# Nanobody replacements against holo-[acyl-carrier-protein] synthase

Target, bacterial holo-[acyl-carrier-protein] synthase: MIEGIGIDIVEVERFKGAIERRGEGFLKRLFTDREILYARGKRRPEVHLAARFAAKVCVIKAFGSPLRFREVEILNEASGRPVVFAKALDKDFRISISITHDGGLAVAEALIERL

Starting nanobody, numbered sequentially along the chain: EVQLVESGGGLVQAGDSLRLSCTASGRTSDIWSTAWFRQAPGKEREFVSVIDWITGRTDYADSVRGRFSISADSAKNTVYLQMNSLKPEDTAVYYCAVALDYPGGRVGRPELYDHWGQGTQVTVSS

All structures were computed, and changes in affinity reflect how a prediction model rated each mutant's interface, not measurements.

## Trp32 to Phe, Asp101 to Val, Tyr102 to Arg

Predicted affinity decreased sharply. Trp32 in CDR1 had packed against target Phe26, Leu30, Phe53 and Phe69. In CDR3, Asp101 had formed salt bridges with target Arg29 and Arg68, and Tyr102 had rested on target Ile60 and Phe69. The mutant had no reliable pose, so the cause was unresolved.

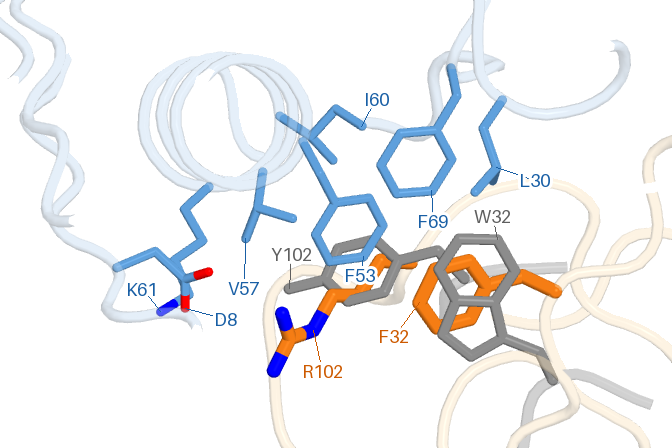
Trp32 to Phe and Tyr102 to Arg, with old side chains gray, new ones orange and target residues, including Leu30, Phe53, Ile60 and Phe69, blue. Throughout, dashed lines are the polar contacts of just the one model drawn; only those that persist from model to model count as bonds in the text.

## Arg57 to Lys

This CDR2 replacement increased predicted affinity and entered the parent sequence. Like arginine, lysine formed a salt bridge with target Asp8 and a hydrogen bond to the target's Ile9 backbone. Binder Arg106 gained a hydrogen bond to the target's Gly64 backbone, but the local contacts did not explain the improvement.

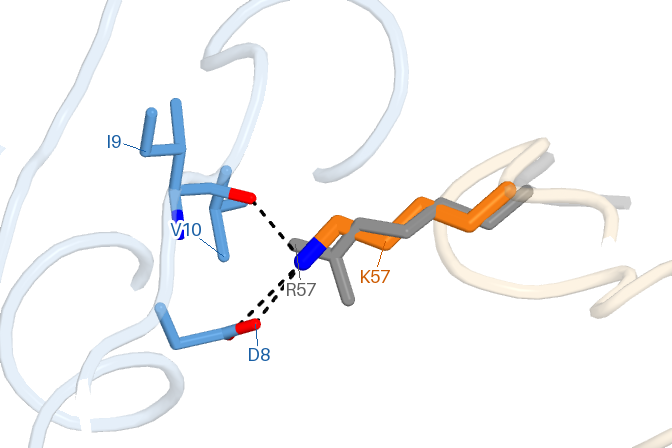
Arg57 to Lys beside target Asp8, Ile9 and Val10.

## Thr55 to His

Predicted affinity barely moved, so the parent sequence stayed. Thr55 in CDR2 had packed on target Phe53 and hydrogen-bonded through its backbone to target Arg14. Histidine kept Phe53 but exchanged that bond for one to target Asp8, also packing on Asp8 and target Val57, an apparently even trade.

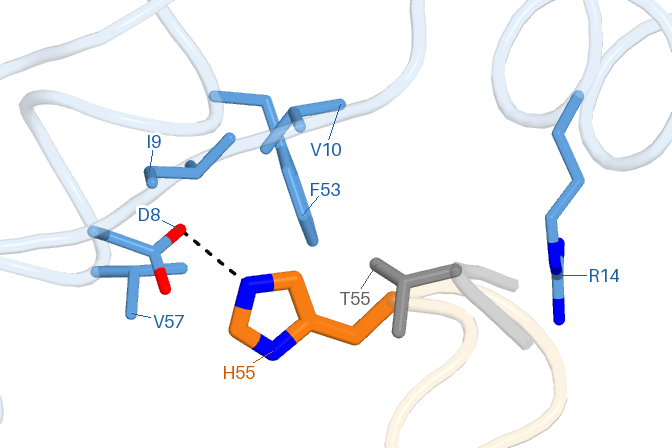
Thr55 to His with target Asp8, Arg14, Phe53 and Val57.

## Trp32 to Phe, Lys57 to Arg

The pair left predicted affinity about level and was not kept. The smaller ring lost target Phe26 but still reached target Leu30, Phe53 and Phe69, while arginine made the same bonds as lysine. Phenylalanine seemed tolerable in this hydrophobic patch.

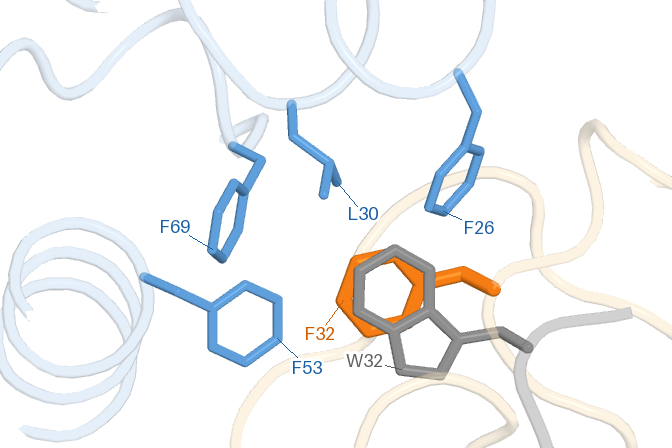
Trp32 to Phe with target Phe26, Leu30, Phe53 and Phe69.

## Asp30 to Trp, Lys57 to Asn, Tyr102 to Phe

A large decrease in predicted affinity followed. Asp30 in CDR1 had only grazed target Arg22 and Arg29. Asparagine removed the charge facing target Asp8, and phenylalanine removed the hydroxyl from a ring lying on target Val57, Ile60 and Phe69. Without a dependable pose, the effects could not be separated.

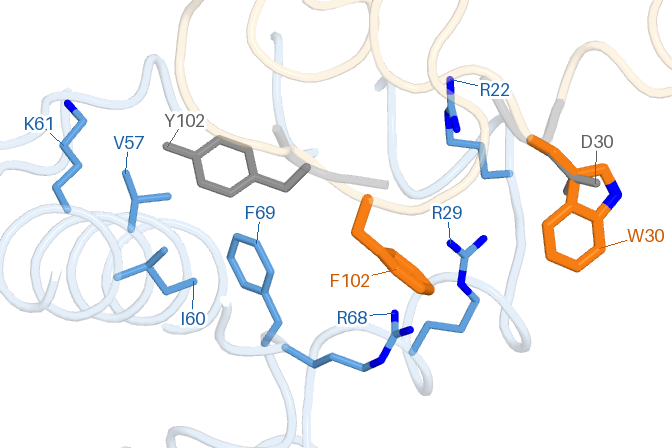
Tyr102 to Phe and Asp30 to Trp, overlaid on the parent sequence's pose, with target Arg22, Arg29, Ile60 and Phe69.

## Ser29 to Asp

Predicted affinity was essentially unchanged, and serine stayed. This CDR1 position bonded to target Arg22 through its backbone, which aspartate could do equally well. The added charge found no partner.

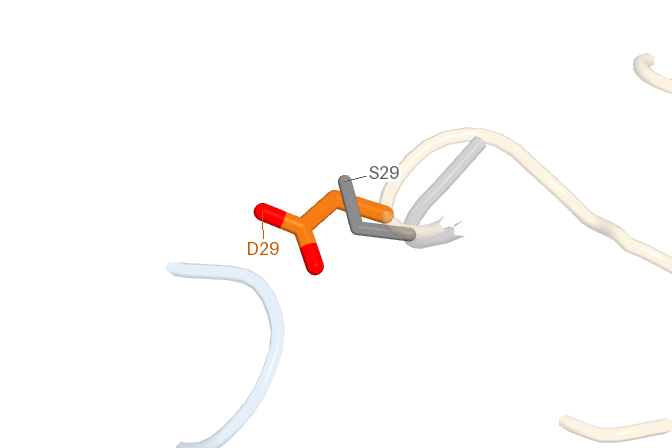
Ser29 to Asp, with no target residue close enough to draw.

## Asp101 to Leu, Arg106 to Ile

These CDR3 replacements greatly decreased predicted affinity, and the model could not place the mutant with confidence. Neither hydrophobic side chain could supply the former salt bridges to target Arg29 and Arg68 or the hydrogen bond to target Gly64.

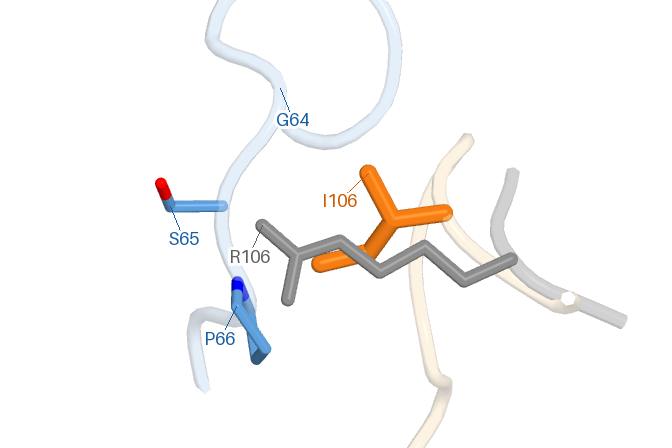
Arg106 to Ile near target Gly64, Ser65 and Pro66.

## Leu100 to Trp

No real change in predicted affinity resulted, and leucine was retained. This CDR3 position kept its backbone hydrogen bond to target Arg29, and the larger ring added no packing. Binder Arg106 lost its bond to target Gly64, suggesting that bond was dispensable.

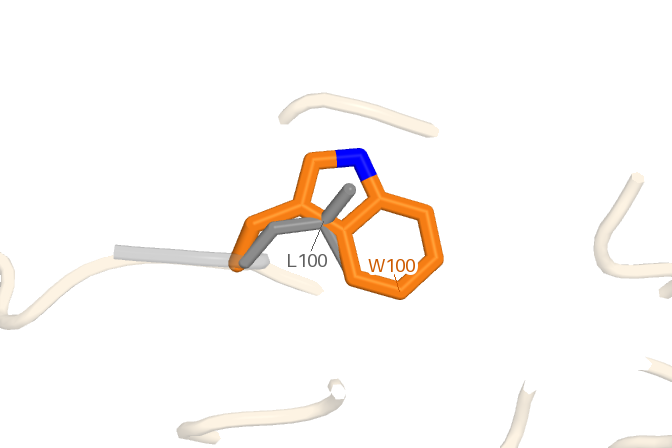
Leu100 to Trp, with no target residue near enough to show.

## Asp101 to Ile

On its own, this replacement caused a steep decrease in predicted affinity. Aspartate had paired with target Arg29 and Arg68, whereas isoleucine made no lasting contact. Those two positive charges apparently needed an acidic partner, which may also help explain the earlier mutants lacking Asp101.

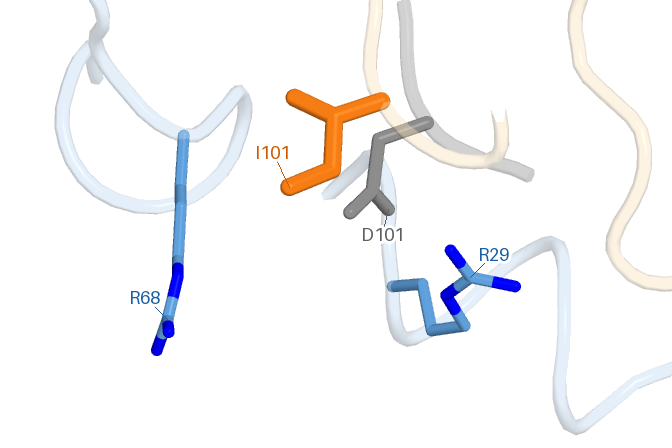
Asp101 to Ile with target Arg29 and Arg68.

## Ser29 to Asp, Trp32 to Phe, Asp101 to Met

Predicted affinity decreased heavily. Binder Asp29 kept the backbone bond to target Arg22, but Phe32 reached only target Phe69. Methionine packed on target Pro66, Leu67 and Arg68 instead of forming salt bridges. Since the first two replacements had been tolerated in other mutants, the missing charge was the likeliest cause.

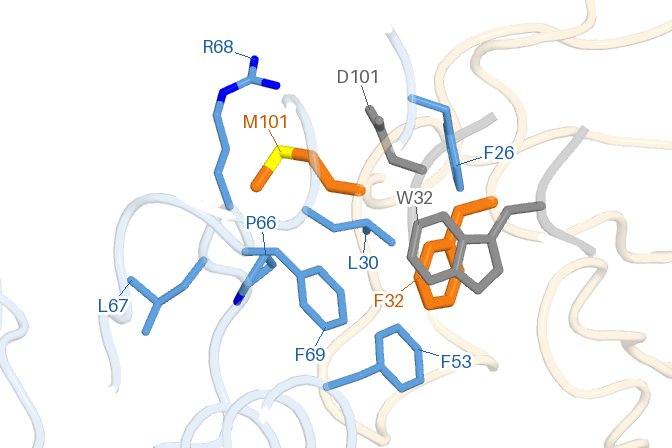
Trp32 to Phe and Asp101 to Met with target Phe26, Pro66, Leu67, Arg68 and Phe69.

## Trp32 to Ile, Lys57 to Phe, Tyr102 to Val

This mutant decreased predicted affinity. The pose shifted, and Ile32 held only target Phe26 and Leu30. Binder Phe57 lost the bonds to target Asp8 and Ile9, while Val102 left the hydrophobic patch for target Arg68. Binder Pro103 moved onto target Val57 and Phe69, apparently without making up for these losses.

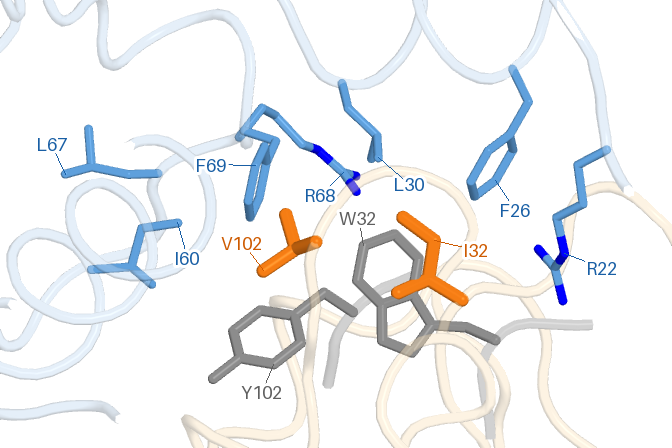
Trp32 to Ile and Tyr102 to Val with target Phe26, Leu30, Ile60, Arg68 and Phe69.

## Trp53 to Glu, Lys57 to Phe, Arg106 to Tyr

The decrease in predicted affinity was large, and no credible pose emerged. Trp53 in CDR2 had only brushed target Ala18, Arg21 and Arg22. Losing the lysine's bonds to target Asp8 and Ile9 may have contributed, but no replacement was isolated.

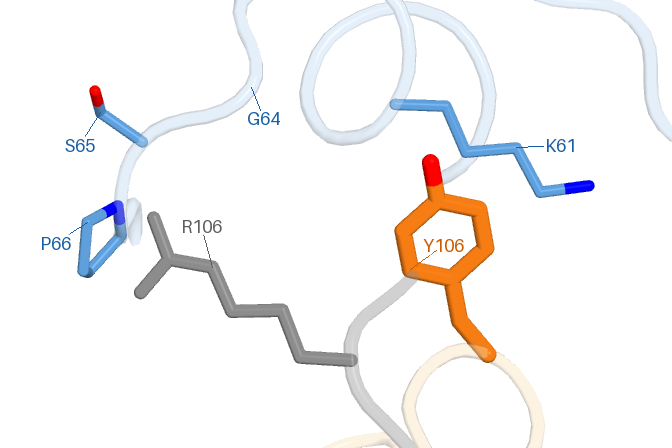
Arg106 to Tyr, overlaid on the parent sequence's pose, near target Lys61, Gly64, Ser65 and Pro66.

## Tyr102 to Arg

Arginine here decreased predicted affinity. As the pose shifted, it abandoned target Val57, Ile60 and Phe69 for target Pro66, Leu67 and Arg68, hydrogen-bonding to the Leu67 backbone. The lost aromatic packing and the like charge of nearby Arg68 probably outweighed the new bonds.

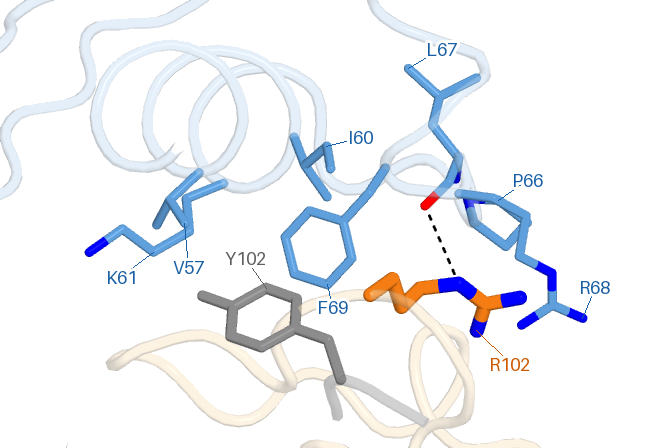
Tyr102 to Arg with target Val57, Ile60, Leu67, Arg68 and Phe69.

## Thr55 to His, Tyr102 to Trp, Pro103 to Gly

Together these increased predicted affinity, and the mutant became the parent sequence. Tryptophan covered target Val57, Ile60 and Phe69 and also reached target Lys61. His55 again bonded to target Asp8, while binder Lys57 lost its salt bridge there. Neither proline nor glycine held a steady contact. Since His55 alone had been neutral, the broader ring or a more flexible CDR3 may have helped, though neither was tested separately.

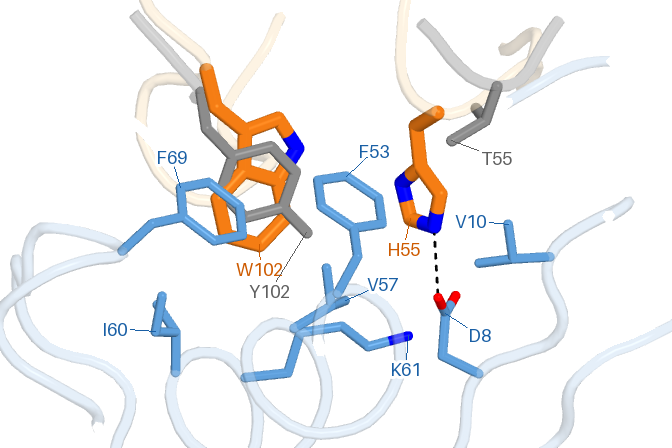
Tyr102 to Trp and Thr55 to His with target Asp8, Phe53, Val57, Ile60, Lys61 and Phe69.

## Leu100 to Asp, Asp114 to Ser

Predicted affinity increased with this CDR3 pair, and both were carried forward. Asp100 kept the backbone bond to target Arg29, and position 114 had no stable contact before or after. The contacts offered no explanation, although moving a negative charge toward the target's arginines might have been favorable.

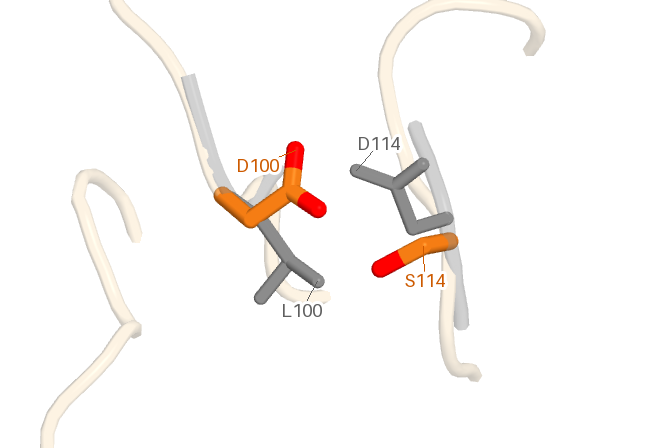
Leu100 to Asp and Asp114 to Ser, with no target residue within drawing range.

## Ser29 to Tyr, Asp30 to Tyr

The two tyrosines decreased predicted affinity. In the parent sequence, binder Ser29 now packed on target Arg22, and binder Asp30 formed a salt bridge with target Arg29. The bulky rings barely reached those arginines, so they seemingly gave up a charge pair and close packing for little in return.

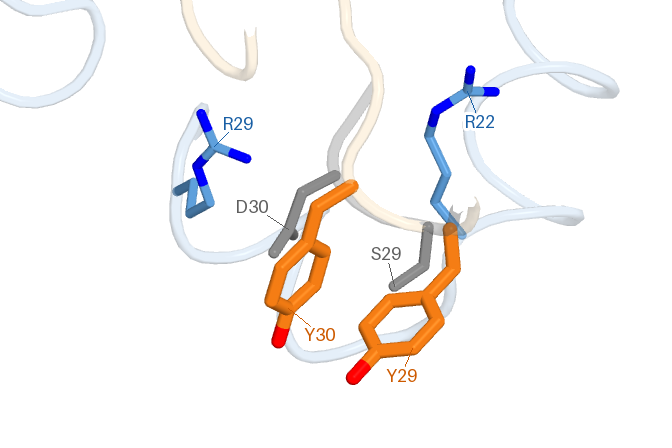
Ser29 to Tyr and Asp30 to Tyr with target Arg22 and Arg29.

## The resulting nanobody and the target's preferences

The best design carried Thr55 to His, Arg57 to Lys, Leu100 to Asp, Tyr102 to Trp, Pro103 to Gly and Asp114 to Ser. Its interface was confidently modelled, and its predicted affinity was far above that of the starting nanobody.

Final sequence: EVQLVESGGGLVQAGDSLRLSCTASGRTSDIWSTAWFRQAPGKEREFVSVIDWIHGKTDYADSVRGRFSISADSAKNTVYLQMNSLKPEDTAVYYCAVADDWGGGRVGRPELYSHWGQGTQVTVSS

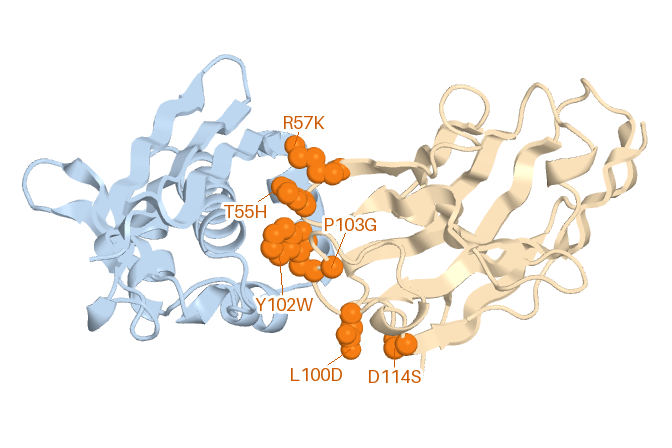
The final complex, with the target pale blue, the binder pale orange and side chains that differ from the start as orange spheres.

The predictions favored large aromatic side chains at binder positions 32 and 102, covering the target's helical patch of Phe26, Leu30, Phe53, Val57, Ile60 and Phe69, with binder Ile54 packing alongside. At the target's Asp8 and Ile9 strand, they favored hydrogen-bond donors, namely His55 and Lys57.

Near the target's arginines, the model preferred acidic residues. Binder Asp30 paired with target Arg29, and every mutant lacking Asp101 lost much predicted affinity, although its salt bridges were not among the final model's contacts. Binder position 100 bonded through its backbone and accepted varied side chains.

The predictions argued against hydrophobic residues at binder position 101 and arginine at 102. Less certainly, because these changes came in combinations, they disfavored small aliphatic residues at 32 and 102, uncharged residues at 57, and bulky rings at 29 and 30.